The starting design is a helical minibinder of 80 residues that lays its first two helices against a JmjC domain-containing protein from Alphaproteobacteria.

Target sequence: MSGTRKTDVLSKFSTPIWIGEVDNAESINKNILEYINVIKKENPQGLSKSNQLGWHSPDLDLKNEVIKNFFYNISPMIKEVSDDMRWDLSGFEIKVSSCWSIINKKFASNAGHIHANSLISSAYYVQIGKDCGNIVFDDPRPGAVVKKHKYTKVGDWNQGNVSIEPKEGLLVMFPSYLTHYVQPNMSDKERIILSFNLDIIKKNDQ

Starting binder sequence: MSGVSKESLEFVLAILDGIKKIVEHRGYMDSWDWKVLIELAKEKKKENKNLALFILEKAKEFKPGSEYDELIDKLKKELQ

Structure prediction before any mutation:
Amino acid sequence: MSGTRKTDVLSKFSTPIWIGEVDNAESINKNILEYINVIKKENPQGLSKSNQLGWHSPDLDLKNEVIKNFFYNISPMIKEVSDDMRWDLSGFEIKVSSCWSIINKKFASNAGHIHANSLISSAYYVQIGKDCGNIVFDDPRPGAVVKKHKYTKVGDWNQGNVSIEPKEGLLVMFPSYLTHYVQPNMSDKERIILSFNLDIIKKNDQ
Amino acid sequence: MSGVSKESLEFVLAILDGIKKIVEHRGYMDSWDWKVLIELAKEKKKENKNLALFILEKAKEFKPGSEYDELIDKLKKELQ
Repeated sequence: MSGTRKTDVLSKFSTPIWIGEVDNAESINKNILEYINVIKKENPQGLSKSNQLGWHSPDLDLKNEVIKNFFYNISPMIKEVSDDMRWDLSGFEIKVSSCWSIINKKFASNAGHIHANSLISSAYYVQIGKDCGNIVFDDPRPGAVVKKHKYTKVGDWNQGNVSIEPKEGLLVMFPSYLTHYVQPNMSDKERIILSFNLDIIKKNDQ
Repeated sequence: MSGVSKESLEFVLAILDGIKKIVEHRGYMDSWDWKVLIELAKEKKKENKNLALFILEKAKEFKPGSEYDELIDKLKKELQ
């Protein structure tokens, strides 16, 4: 004889991570790869951020036709983020505040970090190889890691991080406050990611 | 250090530093970290076995007394 449940559960303070496959990604990625390779040839040193042995592009030109086409194709997914967040955009607009690429050769990684001064950050997988490593997000709640016991199985409240396995054409969008790192790439094929930050700005009446 | 260029050693140290940062961030070592370290050692064995031994010794320092100590000791013995 099974007992009836004696308690209700109020599940609150969830953190969203949006995950989706971009339509026509093969064609989009070919054009992105060609563009990124030009940028890398022109600036082979790149920038030093969270990248360990990886190449970090300078800020990409949002007026470039390849980049404009990318954002055109993902705009429905960005709208889903806005709708899910219930943002009131009266008098405001969503702006791509930055866009960059990371090329991680074998063994390259990205240290744990957040993206300051933005609302949403992202990783889009342009190119991957087998065993290229995951993006891993930490539970953002300061007290969530005080003490743990082993679990019988994975559940909604018993994980201190979440790991996303890459797929070419996969877009991951997340709140910019989420601390994350990128595992070392174990593939002989370079892992190539396009990332961007989103903010909300007041519309210009001019 | 016989047969190991400065550039090759610096490359290895940079990779080890990247893994160290991730392990320190996460607070523990996982199976992916071990796979990366073992793969790095295997690749550098082809260049210089002493570099591979160096990698394995540094890997052991990340978490002494772990379940991987025996595997690391076995691999070091096979290289020596």

All structures here are modelled, and each statement about binding is a prediction drawn from them, not a measurement.

On binder helix 1, F11 and I15 rest against target L53 and F107, while I22, H25 and R26 gather around target Y181. On helix 2, W32 and V36 cover the area around target P184 and M186, and E39, L40 and E43 flank target F107. Mutations are always in the binder. Each candidate is built from and compared with the baseline, the best design up to that point.

## Candidate 1

R26→G removes a side chain that hydrogen-bonds to target Y181, and V36→L enlarges one that touches target F107, P184 and M186. The result is a large predicted loss of affinity. The binder cannot be placed reliably on the target, so there are no contacts to interpret. Glycine may destabilize helix 1, or leucine may crowd the interface.

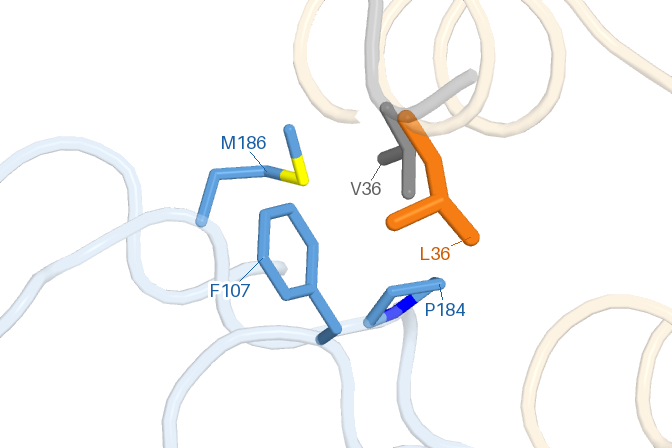
V36→L beside target F107, P184 and M186, with the old side chain gray, the new one orange and target residues blue. In every panel, a dashed line is a polar contact in that particular model; some don't hold up in repeat predictions, and the text doesn't count them.

## Candidate 2

On helix 1, I15→E puts a charge against target L53 and F107, and D17→L replaces a residue that grazes target Q52. Predicted affinity is essentially unchanged. Both new residues keep the old contacts, and binder I19 and E39 pick up packing against target P184 and K106, respectively. The methylene groups of glutamate may partly stand in for isoleucine.

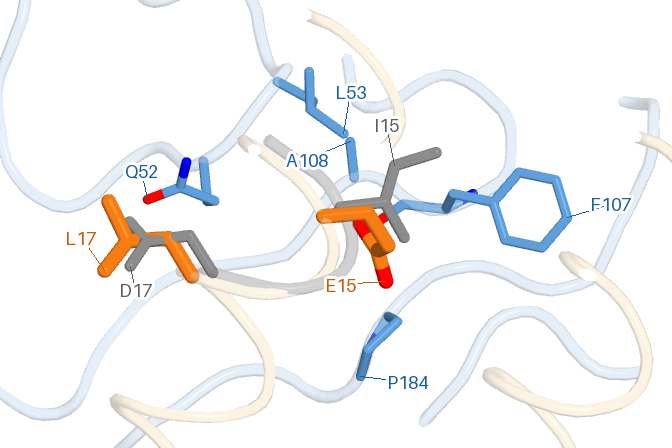
I15→E and D17→L with target Q52, L53 and F107.

## Candidate 3

F11→R replaces the ring lying on target L53 and F107, while E43→D shortens a helix 2 residue that forms a salt bridge with target K106. Affinity is expected to stay about level. R11 only brushes target L53, and D43 loses the bridge but still meets target F107. New packing of binder E39 against target K106 may compensate.

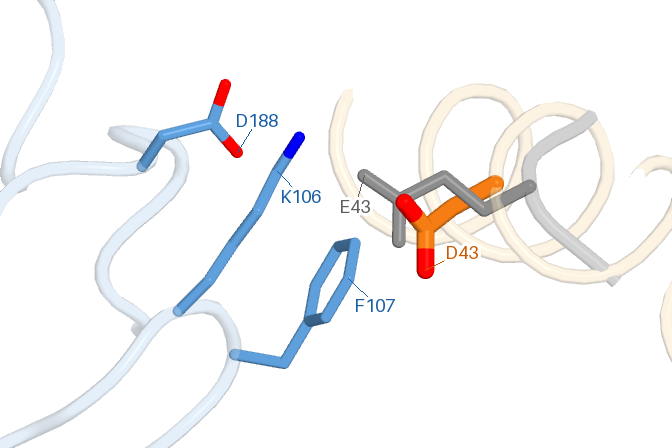
E43→D with target K106, F107 and D188.

## Candidate 4

F11→Y adds a hydroxyl to the ring beside target L53 and F107. It comes with D73→N and K76→M on helix 4, where neither residue has a steady target contact. The combination is expected to enhance affinity and becomes the baseline. Y11 packs against target L53, and N73 and M76 remain out of steady contact. These contacts do not explain the gain, and no single mutation can be credited.

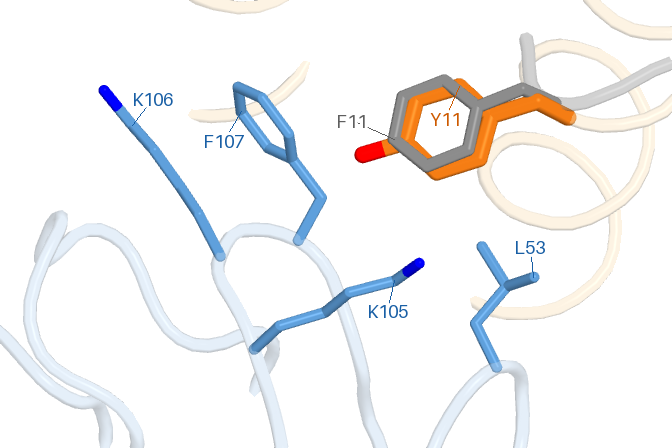
F11→Y with target L53, K105, K106 and F107.

## Candidate 5

I15→A trims a side chain touching target L53 and F107, and V36→A trims one touching target F107, P184 and M186. The pair gives a predicted gain, and both are carried forward.

A15 now makes only glancing contact, while A36 keeps target P184 and M186. Binder Y11 gains a hydrogen bond to the backbone of target K106, and binder I19 reaches target P184. Hydrogen bonds to target Q52 disappear, as does the salt bridge from binder E39 to target K106. The smaller side chains plausibly let the helices settle into a better fit.

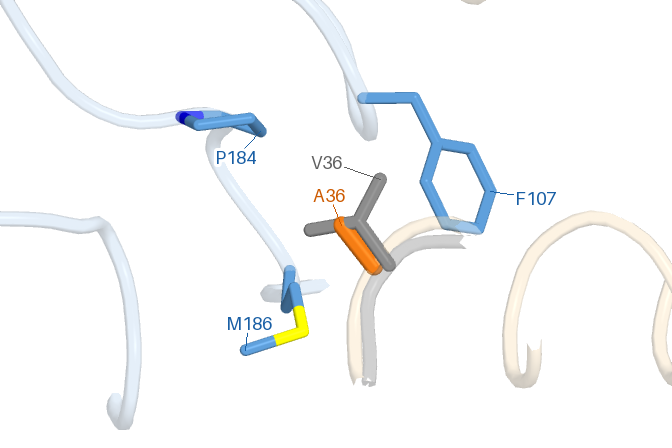
V36→A with target F107, P184 and M186.

## Candidate 6

H25→Q and R26→E alter helix 1 residues that hydrogen-bond to target D138 and Y181, respectively. Little change in affinity is predicted, and the baseline stands. Q25 bonds instead to the backbone of target G112, and E26 lies against target Y181, near the like charge of target D138. Binder Y28 gains a hydrogen bond to target N161, so new polar contacts may offset those lost.

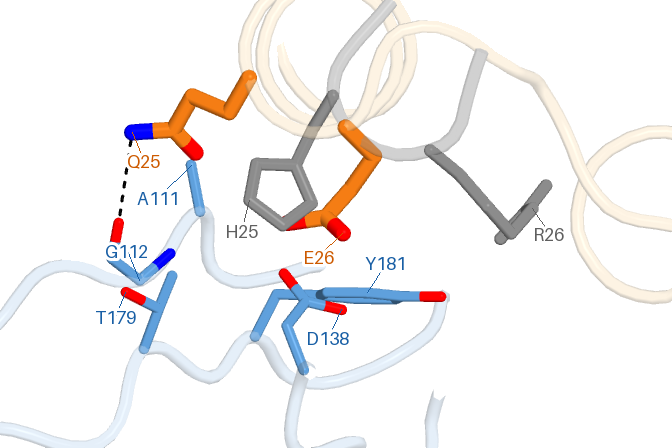
H25→Q and R26→E with target G112, D138 and Y181.

## Candidate 7

Y11→D removes a ring that contacts target L53, F107 and the K106 backbone. Alongside it, I19→L reshapes a contact with target P184, and L40→Y enlarges a residue on target F107. Together they are expected to reduce affinity. D11 keeps target L53 and forms a salt bridge with target K105, L19 loosens its contact, and Y40 stays on target F107. The new bridge may not repay the lost packing and backbone hydrogen bond.

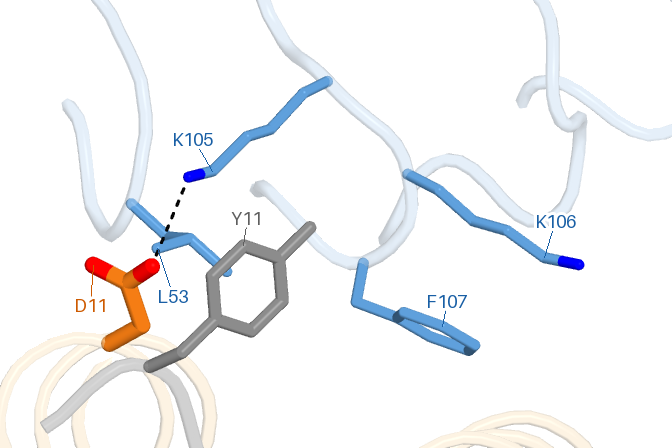
Y11→D with target L53, K105, K106 and F107.

## Candidate 8

W32→H shrinks a ring system spanning target D131, G133, Q183, P184 and M186, and L40→V shortens a side chain on target F107. The predicted loss is large. H32 preserves the hydrogen bond to the backbone of target P184 but packs only against target Q183. V40 still reaches target F107, while binder E43 loses its bridge to target K106. Losing the broad indole surface is the likeliest cause, although it is not tested alone.

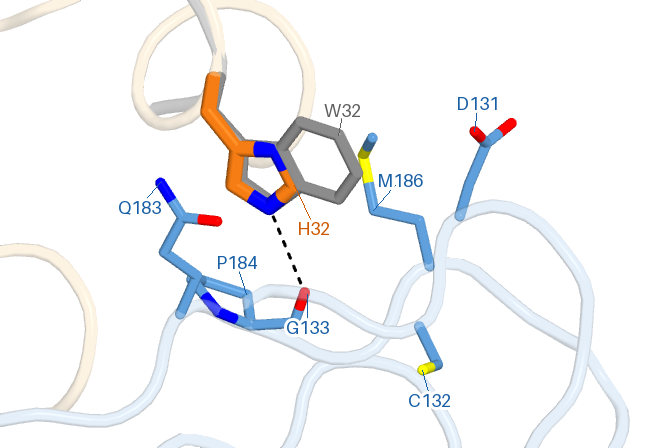
W32→H with target D131, G133, Q183, P184 and M186.

## Candidate 9

E39→A removes a carboxylate from a residue resting on target F107. M29→L in a loop and I55→V on helix 3 change residues with no lasting target contact. Predicted affinity holds steady, and none of the mutations is kept. A39 still meets target F107, and the other two gain no partner, which suggests that a short side chain suffices at position 39.

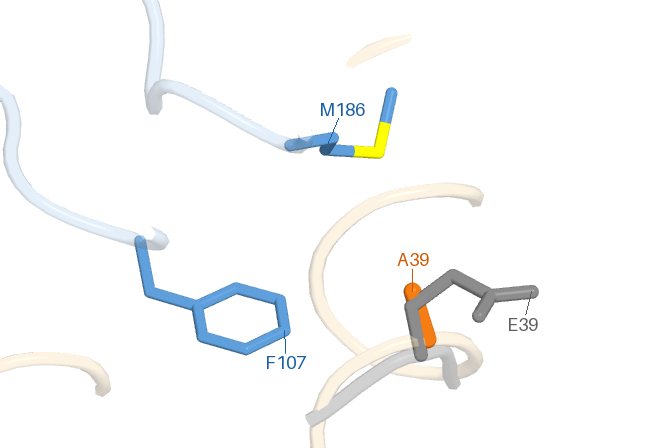
E39→A with target F107 and M186.

## Candidate 10

K21→A shortens a helix 1 residue lying on target A111. On helix 2, A36→L adds bulk against target P184 and M186, and E39→R reverses a charge beside target F107. This set is expected to reduce affinity sharply.

A21 nearly loses contact, but L36 adds target F107, and R39 packs against target M186 and hydrogen-bonds to its backbone. More contacts need not mean a better fit. Both candidates with L36 fare very poorly, which suggests crowding, though each carries other mutations.

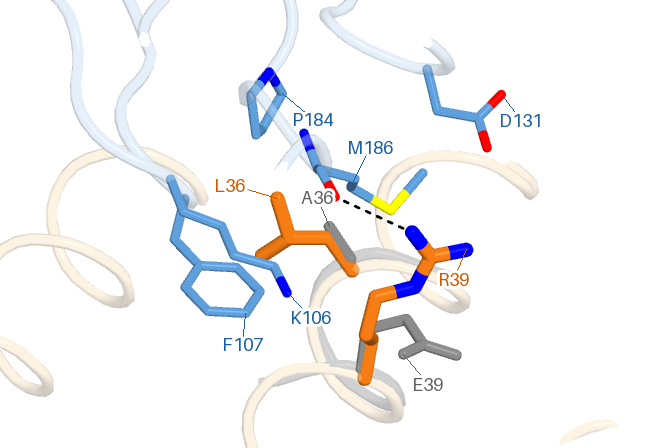
A36→L and E39→R with target F107, P184 and M186.

## Candidate 11

H25→R replaces the ring that bonds to target D138 and lies against target Y181. It is joined by K21→V, next to target A111, and L40→Y, next to target F107. A large predicted loss follows. V21 and Y40 keep their partners, whereas R25 touches target T179 instead and forms no salt bridge with target D138. Arginine may be too long for this site, but Y40, also present in candidate 7, could contribute.

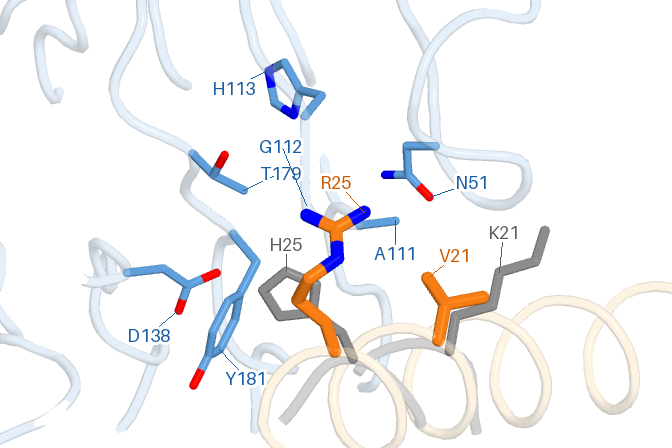
H25→R and K21→V with target A111, D138, T179 and Y181.

## Candidate 12

D33→N neutralizes a helix 2 residue with no steady target contact, and L40→M changes a hydrophobic neighbor of target F107. The candidate is predicted to bind about as well as the baseline, which is retained. N33 skims target P184, M40 stays on target F107, and binder R26 adds packing against target Y181. Flexible, nonpolar methionine appears to be an adequate substitute for leucine.

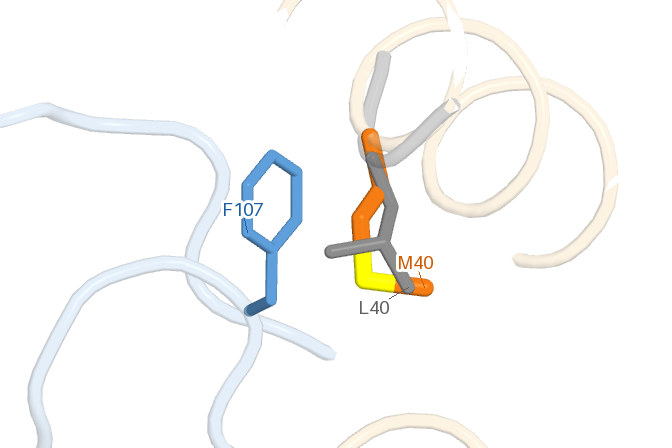
L40→M with target F107.

## Candidate 13

Y11→G deletes the side chain that meets target L53, F107 and the K106 backbone, and K35→S shortens a helix 2 residue on target M186. The outcome is a predicted loss. Both new residues scarcely reach the target, and binder I19 and A36 lose their packing on target P184 and M186, respectively. The interface seems to loosen beyond the mutated sites, and glycine may also weaken the helix.

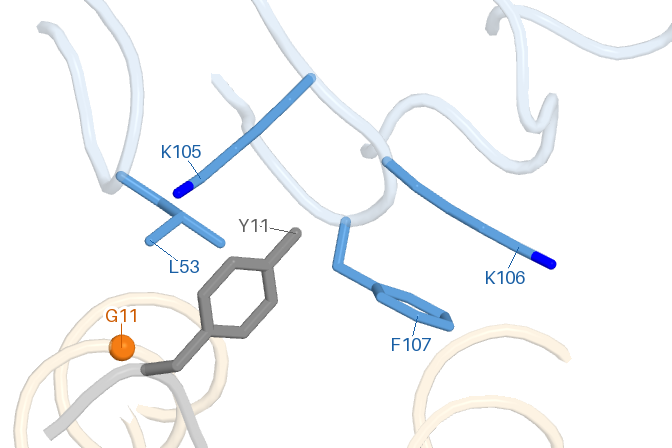
Y11→G with target L53, K105, K106 and F107.

## Candidate 14

Y11→V puts a small branched residue in place of the ring on target L53 and F107, while E43→K reverses the charge paired with target K106. These mutations are expected to reduce affinity. V11 retains only target L53, and K43 only target F107. Both the backbone hydrogen bond and the salt bridge to target K106 are gone, which probably weakens the hold on this loop.

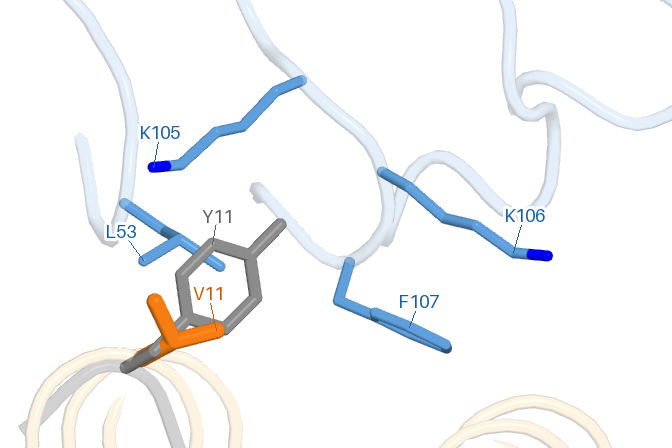
Y11→V with target L53, K105, K106 and F107.

## Candidate 15

R26→A removes a hydrogen bond donor to target Y181, E39→R changes a residue on target F107, and E43→K replaces the salt bridge partner of target K106. A loss of affinity is predicted. R39 reaches target M186 and bridges to target D131, but A26 and K43 hardly touch the target. The lost contacts may outweigh the new ones, and added positive charge near target K106 may be unfavorable.

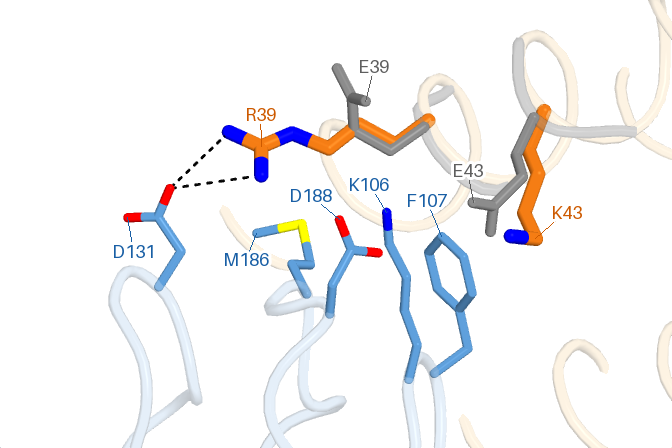
E39→R and E43→K with target K106, F107, D131, M186 and D188.

## Candidate 16

D33→S and E39→A remove two acidic groups from helix 2, the first without a steady target contact and the second beside target F107. The pair is expected to enhance affinity and becomes the baseline.

S33 gains no partner, and A39 keeps target F107. Binder I22 takes over from I19 on target P184, and binder R26 adds packing against target Y181. Since E39→A brings no gain in candidate 9, the benefit may depend on D33→S or on the pairing, perhaps through a small shift in how the binder sits.

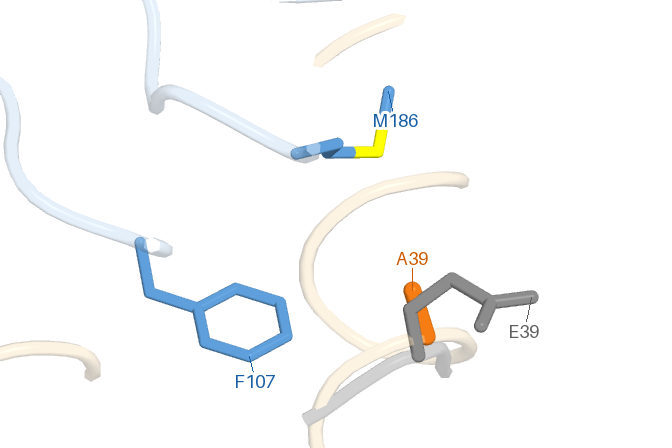
E39→A with target F107 and M186.

## The resulting design

Candidate 16 is the best design overall, with a large predicted gain in affinity over the start and a confidently modelled interface. It carries F11→Y, I15→A, D33→S, V36→A, E39→A, D73→N and K76→M.

Final binder sequence: MSGVSKESLEYVLAALDGIKKIVEHRGYMDSWSWKALIALAKEKKKENKNLALFILEKAKEFKPGSEYDELINKLMKELQ

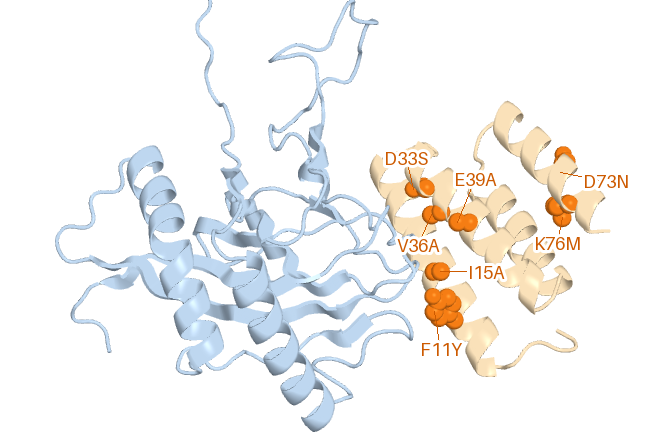
The final complex, with the target pale blue, the binder pale orange and side chains that differ from the start as orange spheres.

The predictions favor a binder that combines aromatic anchors with small residues between them. Tryptophan at binder position 32 covers the patch around target Q183, P184 and M186, and tyrosine at 11 meets target L53 and the K106 backbone. Alanine suits positions 15, 36 and 39, while leucine or methionine at 40 supplies nonpolar contact with target F107.

Among polar contacts, the predictions favor hydrogen-bonding residues near target D138 and Y181, a role filled by binder H25 and R26, although the Q25 and E26 pair is tolerated. An acidic residue at binder position 43 suits the neighborhood of target K106. Binder K21 and K35 add packing against target A111 and M186, respectively.

The changes to avoid are those that accompany predicted losses: leucine at 36, histidine at 32, arginine at 25, glycine or alanine at 26, and aspartate, glycine or valine at 11. Arginine at 39, tyrosine at 40 and lysine at 43 also appear only in weaker candidates. Because every candidate combines mutations, each of these preferences remains an inference.